User: The target is a bacterial DNA-binding transcriptional regulator of the ArsR family: MAAEPDTCDLLCLDVPKAERVRASMPSVEELERRAAAAKALGDPTRLGLAVALGEAGTACVCDLAWIAGRSERLVSHHARQLKAAGVARSRREGKMVMYELTEHGAALLATVLGHRDEAVR

The starting design is a 94-residue minibinder: GSSALAGLSPEYVEMLKRMVAVSVVPPEKIEQADEFAEKNPEDVLEMMEIVEEYAGGNAEKALEFLLSNAKRDGDEEEYEEKKERITEIYEEYQ

Predicted complex (target, then binder):
Amino acid sequence: MAAEPDTCDLLCLDVPKAERVRASMPSVEELERRAAAAKALGDPTRLGLAVALGEAGTACVCDLAWIAGRSERLVSHHARQLKAAGVARSRREGKMVMYELTEHGAALLATVLGHRDEAVR
Amino acid sequence: GSSALAGLSPEYVEMLKRMVAVSVVPPEKIEQADEFAEKNPEDVLEMMEIVEEYAGGNAEKALEFLLSNAKRDGDEEEYEEKKERITEIYEEYQ
């Protein structure tokens, strides 16, 4: 008995709570969709583009590239990723593709930036 | 952070850098793509990392990715010019 045993049994599963929570979990598909949206803003370049779209309302890739000080092709790739994740949407206006935040994208961006709709003012 | 390029051969990285430089320049600057890459290393590096998320060190996949981007990014003339130059660079390393 050179040393006292160090044992710890972790028997803390609260089955009623765990079952209730499990029953209310989103589907795997819903989790994948929401995670993709969050991941789209988890890049500094894409986050900056989302901020620019929120301020501008709508913008083409050339406007976004000017604002970001980055090449248009790099910005184009990132804008397409924001669209694919449902953070932004686009429409064609003549030869230009115009981007804007979706309602979901704007709300997610506000959360990431720490903008809150607090009752206390 | 450029950890996506860690462990890739210098020859592959050189090829990728040259191909990416053509991809990111305006079409009128294709002949000066290497100079553009030297003046804009951040943009080129970021695009190289984007390509490697898809290609994982596979030159054929890198080519496929870059040609797909060129097709989506520009008009037919720009696409054909970039396709020709990017493919030429790819073939130099085969």
């Amino acid at each position: 008995m050179a040393a006292e045993p160090d044992t710890c049994d972790l028997l803390c599963l609260d089955v009623p709570k765990a079952e209730r929570v499990r029953a209310s979990m989103p589907s795997v598909e819903e989790l994948e969709r929401r995670a993709a949206a969050a991941k789209a803003l988890g890049d500094p370049t894409r986050l900056g583009l989302a901020v620019a779209l929120g301020e501008a309302g709508t913008a083409c890739v050339c406007d976004l590239a000017w604002i970001a000080g980055r090449s248009e092709r790099l910005v184009s790739h990132h804008a397409r990723q924001l669209k694919a994740a449902g953070v932004a949407r686009s429409r064609r206006e003549g030869k230009m593709v115009m981007y804007e935040l979706t309602e979901h994208g704007a709300a997610l961006l506000a959360t990431v930036l720490g903008h809150r709709d607090e009752a206390v003012r | 952070g450029s950890s996506a390029l860690a462990g890739l051969s210098p020859e592959y990285v050189e090829m990728l850098k040259r191909m990416v430089a053509v991809s990111v320049v305006p079409p009128e600057k294709i002949e000066q793509a290497d100079e553009f890459a030297e003046k804009n290393p951040e943009d080129v590096l970021e695009m190289m990392e984007i390509v490697e998320e898809y290609a994982g060190g596979n030159a054929e996949k890198a080519l496929e990715f870059l040609l797909s981007n060129a097709k989506r990014d520009g008009d037919e003339e720009e696409y054909e010019e970039k396709k020709e130059r990017i493919t030429e660079i790819y073939e130099e390393y085969q």

Where does it sit on the target?

Model: It covers a largely helical patch made of the target's Thr45, Arg73, Leu74, Ser76, His77, His78 and Arg80, with Asp43, Arg70 and Ser71 in nearby loops. Every structure and every effect on binding here is computed, not measured. Each trial makes one mutation in the parent, meaning the best design so far, and is compared with it.

User: The binder's Ser23, in helix 1, only grazes the target's Arg73. Does Ser23 to Phe leave affinity intact?

Model: Predicted affinity actually increases. Phe23 rests against the target's Arg73, although the binder's Asp73 loses its salt bridge to that arginine. The aromatic ring probably gives the long arginine side chain a broad surface to lie on. Phe23 joins the parent.

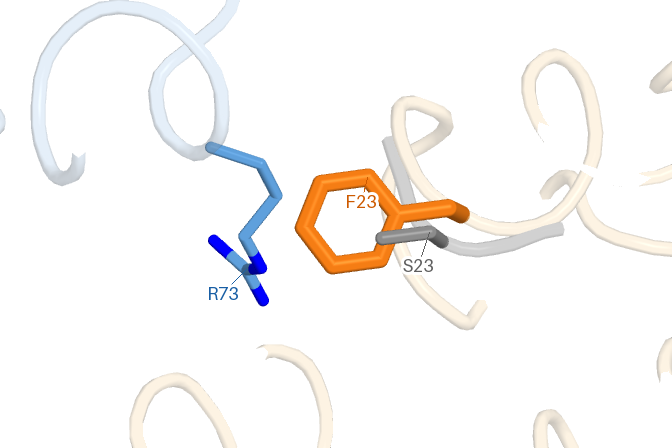
Ser23 to Phe beside the target's Arg73, with the old side chain gray, the new one orange and target residues blue. These views use one predicted model apiece and draw its polar contacts as dashes; the text follows the consensus of the predictions, so the two can differ.

User: The binder's Glu78, in helix 5, forms a salt bridge with the same arginine. If the binder carried Glu78 to Ser, would binding get stronger?

Model: No, it is predicted to weaken instead. The variant cannot be placed reliably on the target, so its contacts are unknown. A short, neutral serine presumably cannot replace the charge pairing. Glu78 stays.

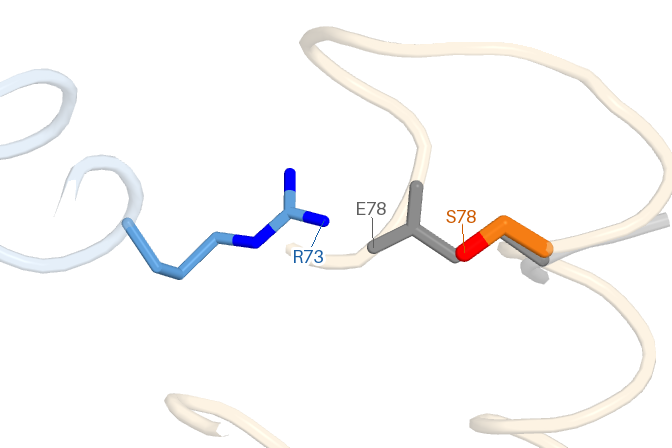
Glu78 to Ser, shown with the target's Arg73.

User: In helix 3, the binder's Asp43 lies against the target's Arg70 and Leu74, forms a salt bridge with Arg70 and hydrogen-bonds to the backbone of Ser71. I'm curious whether Asp43 to Trp holds the target more firmly than the parent does.

Model: No, far less firmly in the prediction, and no dependable bound arrangement emerges. Tryptophan removes the charge and adds a bulky ring where a small polar group seems to fit closely.

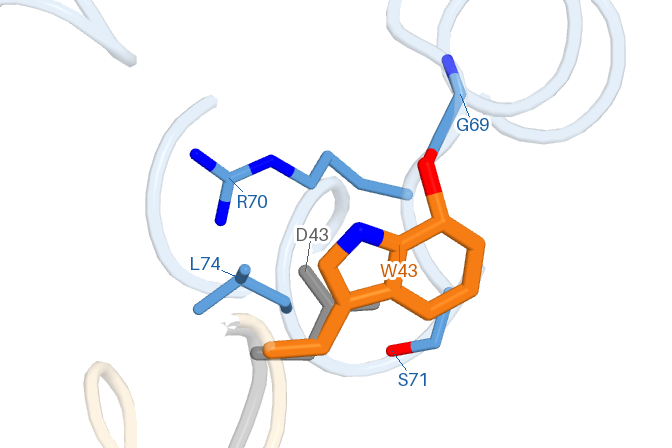
Binder Asp43 to Trp among the target's Gly69, Arg70, Ser71 and Leu74.

User: A turn along that helix, Glu46 hydrogen-bonds to the target's Thr45 and His78, pairs with Arg70 and touches Leu74, but it also sits near the target's own negatively charged Asp43. Does affinity survive Glu46 to Arg?

Model: No, computed affinity drops sharply, and the binder's placement becomes uncertain. Any relief from separating two acids is probably outweighed by disrupting the hydrogen bonds and putting a positive charge beside the target's Arg70.

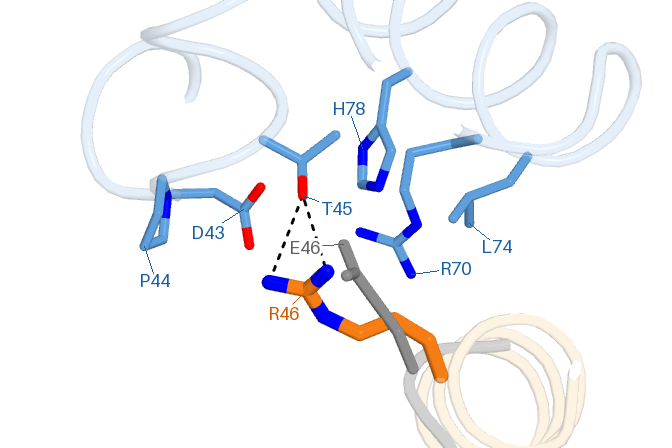
Glu46 to Arg with the target's Asp43, Pro44, Thr45, Arg70, Leu74 and His78.

User: The binder's Asn69, in helix 4, hydrogen-bonds to the target's Arg80. Would binding get stronger with Asn69 to Glu?

Model: Yes, it is predicted to get much stronger. Glu69 forms a salt bridge with the target's Arg80 and both hydrogen-bonds to and leans on His77. The binder's Asp43 also gains contact with the target's Ser71. The added charge and reach likely let one side chain engage two partners. Glu69 is carried forward with Phe23.

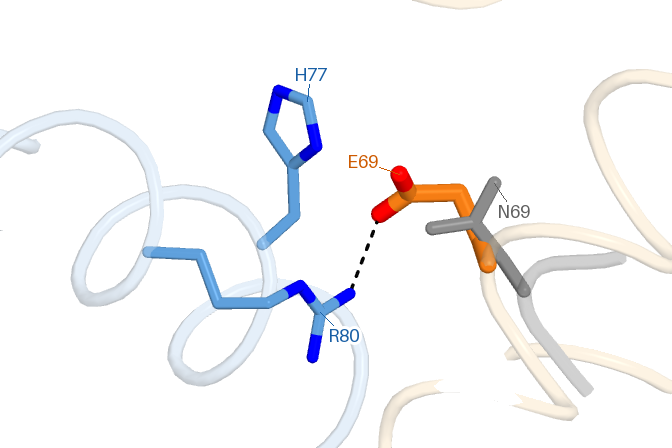
Asn69 to Glu beside the target's His77 and Arg80.

User: Also in helix 4, Phe65 just brushes the target's His77. Does Phe65 to Tyr leave the target bound more firmly?

Model: No, less firmly, as modelled. Tyr65 still hardly reaches the histidine, while the binder's Glu69 and Asp43 lose their packing against the target's His77 and Ser71, respectively. The added hydroxyl may shift the fit without earning a bond to the target.

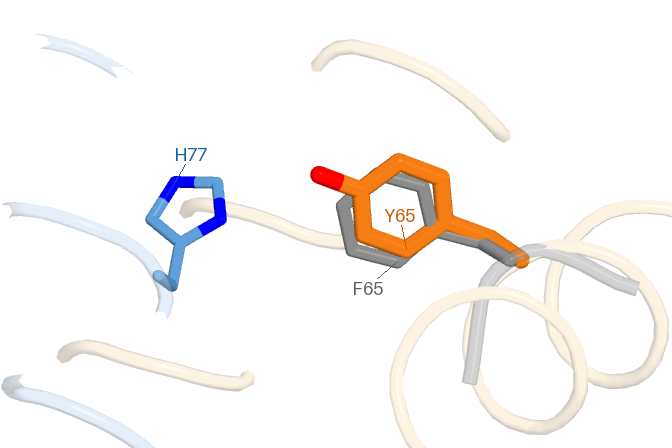
Phe65 to Tyr near the target's His77.

User: The binder's Asp43 now nestles against the target's Arg70, Ser71 and Leu74, keeping its salt bridge and hydrogen bond. Does Asp43 to Phe preserve affinity?

Model: No, predicted affinity falls steeply. There is no trustworthy arrangement to read contacts from, but as with tryptophan, a large uncharged ring appears unable to stand in for the carboxylate.

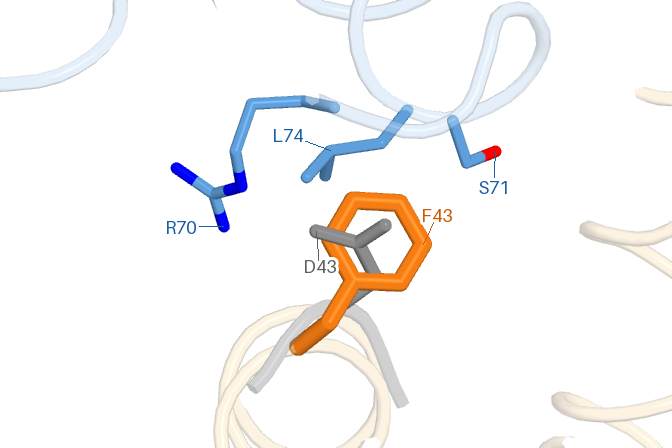
Binder Asp43 to Phe, laid onto the parent's pose, with the target's Arg70, Ser71 and Leu74.

User: If that aspartate, with its links to the target's Arg70 and the Ser71 backbone, kept its charge through Asp43 to Glu, would binding strengthen?

Model: No, it is expected to weaken, though less than with the aromatic residues. Glu43 keeps a salt bridge to the target's Arg70 and touches and hydrogen-bonds to Ser71, but no longer packs against Arg70 or Leu74. The binder's Glu42 also loses its hold on that arginine, and Glu69 its packing against the target's His77. One extra methylene seems enough to disturb the geometry.

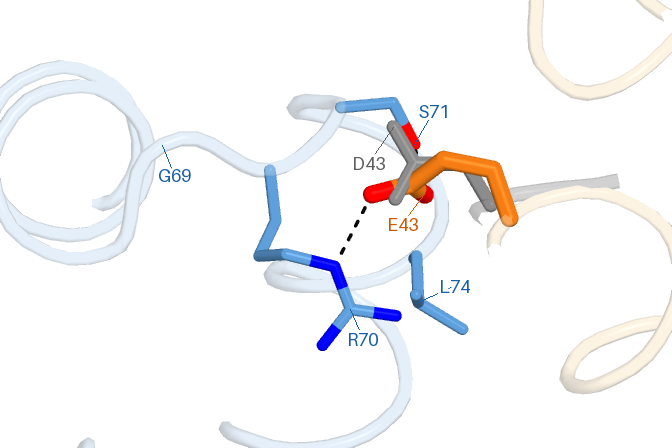
Binder Asp43 to Glu with the target's Gly69, Arg70, Ser71 and Leu74.

User: Back in helix 1, the binder's Val24 makes a backbone hydrogen bond to the target's Ser71. I wonder whether Val24 to Glu gives a firmer hold.

Model: No, the predicted hold is about as firm. Glu24 also hydrogen-bonds to that serine and forms no salt bridge, so the charge apparently adds little. The parent keeps Val24.

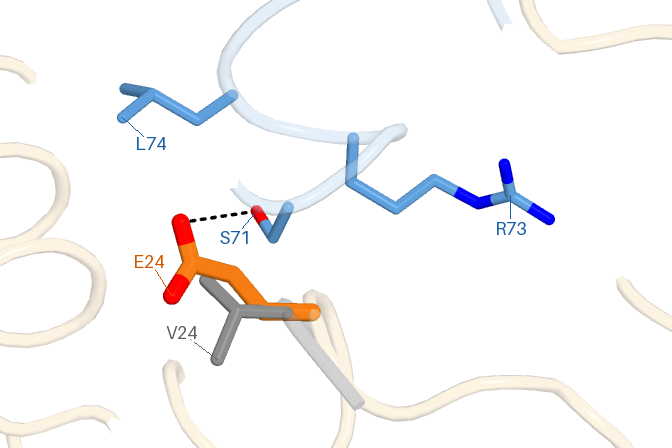
Val24 to Glu near the target's Ser71, Arg73 and Leu74.

User: Does Asp43 to Gln, replacing the binder's acid at the target's Arg70 and Ser71 with an amide, leave affinity intact?

Model: No, modelled affinity drops a long way. Gln43 hydrogen-bonds to the backbone of the target's Gly69 and Ser71 and touches Arg70, but the salt bridge is gone. The binder's Glu42 loses its contacts with that arginine too, while its Met47 gains one with the target's Leu74. Since the similarly sized glutamate costs less, charge probably matters here as well as length.

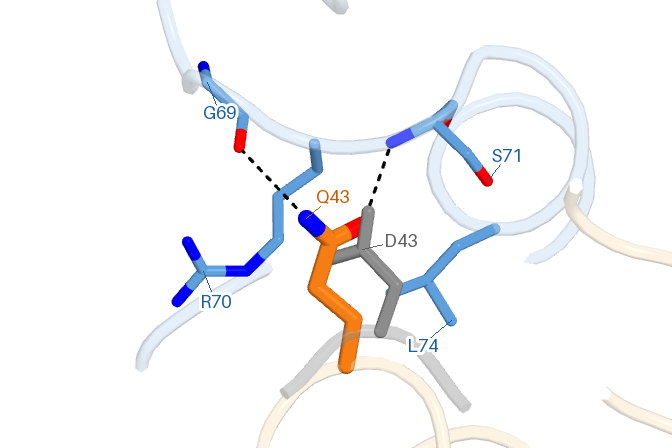
Binder Asp43 to Gln with the target's Gly69, Arg70, Ser71 and Leu74.

User: The binder's Glu69 spans the target's His77 and Arg80. With Glu69 to Trp, would binding get stronger?

Model: No, it is predicted to weaken greatly, with no reliable placement of the binder. Tryptophan cannot form the salt bridge, and its bulk may be hard to accommodate.

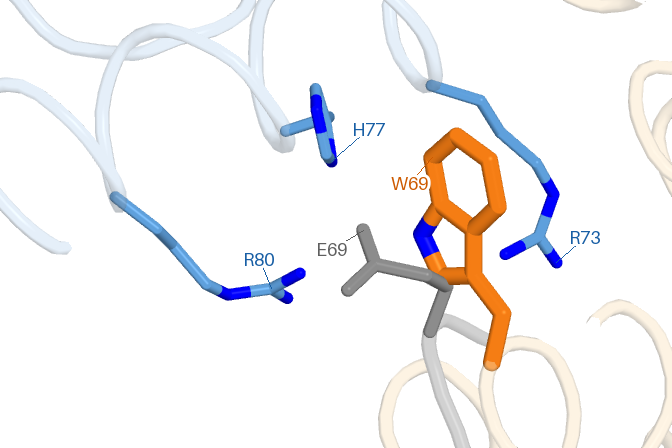
Glu69 to Trp with the target's Arg73, His77 and Arg80.

User: And with a small residue facing that same histidine and arginine, does Glu69 to Ser bind the target more firmly than the parent?

Model: No, less firmly, by the prediction. Ser69 makes no lasting contact with the target. The binder's Asp43 loses its packing against the target's Ser71, though its Met47 picks up the target's Leu74. Serine is probably too short, and like asparagine and tryptophan it lacks the charge. Glu69 stays.

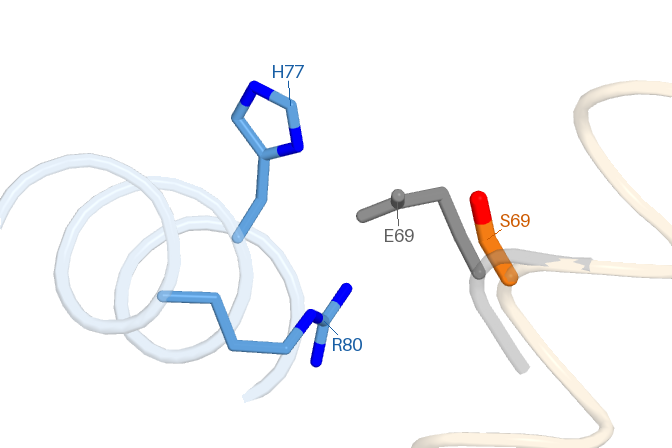
Glu69 to Ser beside the target's His77 and Arg80.

User: In helix 5, the binder's Lys82 puts a positive charge close to the target's Arg73. Is affinity intact after Lys82 to Trp?

Model: Yes, predicted affinity is about unchanged. Trp82 lies against that arginine, and the binder's Met47 meets the target's Leu74. However, the binder's Glu42 loses its packing and salt bridge with the target's Arg70, and its Asp43 no longer presses on the target's Ser71. Gains and losses may cancel. The parent keeps Lys82.

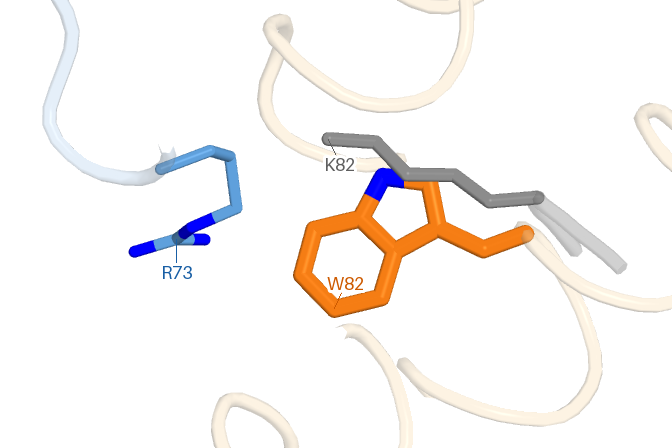
Lys82 to Trp beside the target's Arg73.

User: The binder's Val24 still offers only its backbone hydrogen bond to the target's Ser71. Would Val24 to Leu strengthen binding?

Model: Yes, computed binding gets stronger. Leu24 settles against the target's Arg73 and Leu74, although that hydrogen bond is no longer seen and the binder's Asp43 loses its packing against the serine. Leucine likely reaches a nonpolar surface that valine is too short for and glutamate too polar to suit. Leu24 joins Phe23 and Glu69 in the parent.

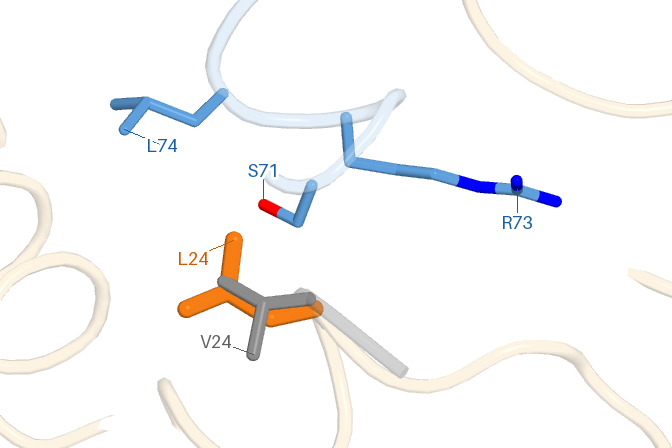
Val24 to Leu with the target's Ser71, Arg73 and Leu74.

User: In this parent, Glu78 still pairs with the target's Arg73. I'm curious whether Glu78 to Lys leaves the target more firmly bound.

Model: No, less firmly in the model. Lys78 finds no stable partner on the target, though the binder's Pro27 now touches that arginine. Together with the serine result, this suggests that the negative charge at position 78 is useful.

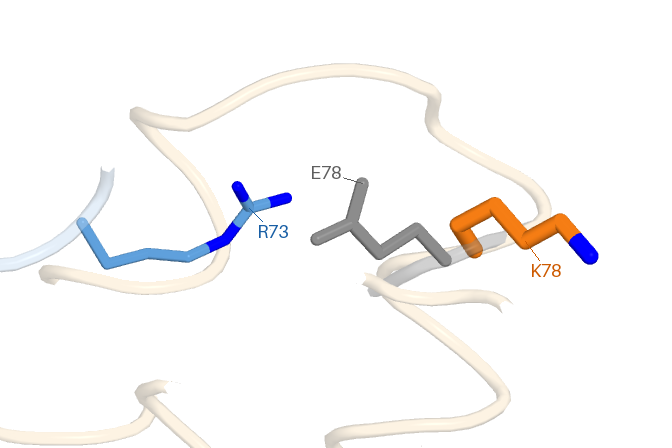
Glu78 to Lys, shown with the target's Arg73.

User: The binder's Glu42, in helix 3, now rests against the target's Arg70 without a salt bridge. Does Glu42 to Gln leave affinity intact?

Model: Yes, predicted affinity is intact. Gln42 makes the same contact, so the charge seems dispensable here. With no gain, the parent keeps Glu42.

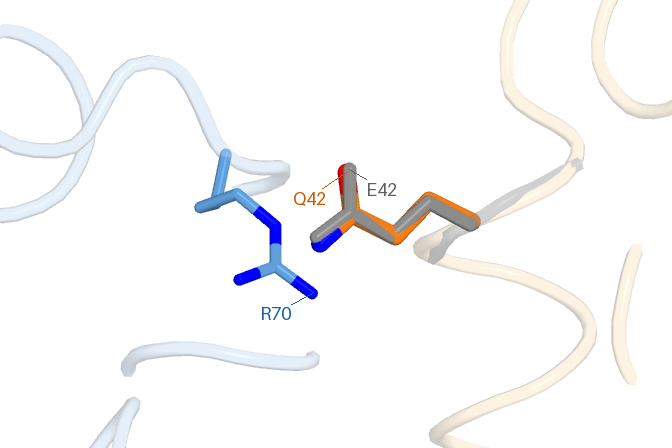
Glu42 to Gln beside the target's Arg70.

User: Which design comes out best overall?

Model: The one carrying Ser23 to Phe, Val24 to Leu and Asn69 to Glu. It is predicted to bind far better than the start, and its interface is modelled with confidence. Its sequence is: GSSALAGLSPEYVEMLKRMVAVFLVPPEKIEQADEFAEKNPEDVLEMMEIVEEYAGGNAEKALEFLLSEAKRDGDEEEYEEKKERITEIYEEYQ

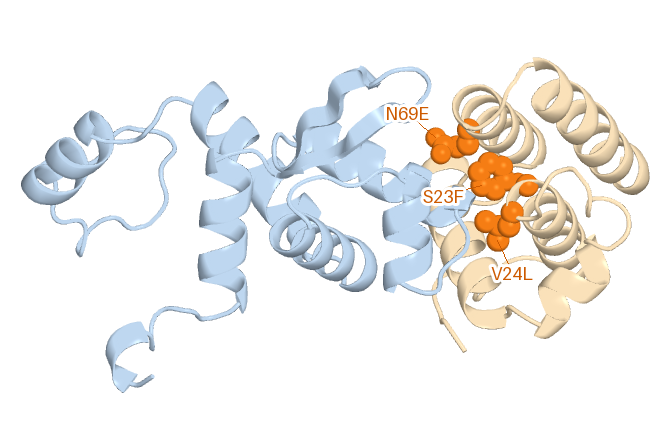
The whole final complex, with the target pale blue, the binder pale orange and the side chains that differ from the start as orange spheres.

User: So what does this target want from a binder?

Model: The predictions favor acids of suitable length facing the site's three arginines. For the target's Arg70, that means a short aspartate at binder position 43, which also bonds to the target's Ser71 backbone, and a glutamate at 46, which also reaches the target's Thr45 and His78. A glutamate at 69 spans the target's His77 and Arg80, and another at 78 pairs with its Arg73.

They also favor nonpolar packing from helix 1, with phenylalanine at 23 against the target's Arg73 and leucine at 24 against its Arg73 and Leu74. The binder's Ile50, Arg72 and Asp73 contact the target too, but no trial tests them. Glutamine at 42 and tryptophan at 82 are tolerated without benefit.

In the binder, the predictions argue against lengthening or neutralizing Asp43, reversing the charge at 46 or 78, shortening 69 or 78 to serine, putting tryptophan at 69, and adding a hydroxyl to Phe65.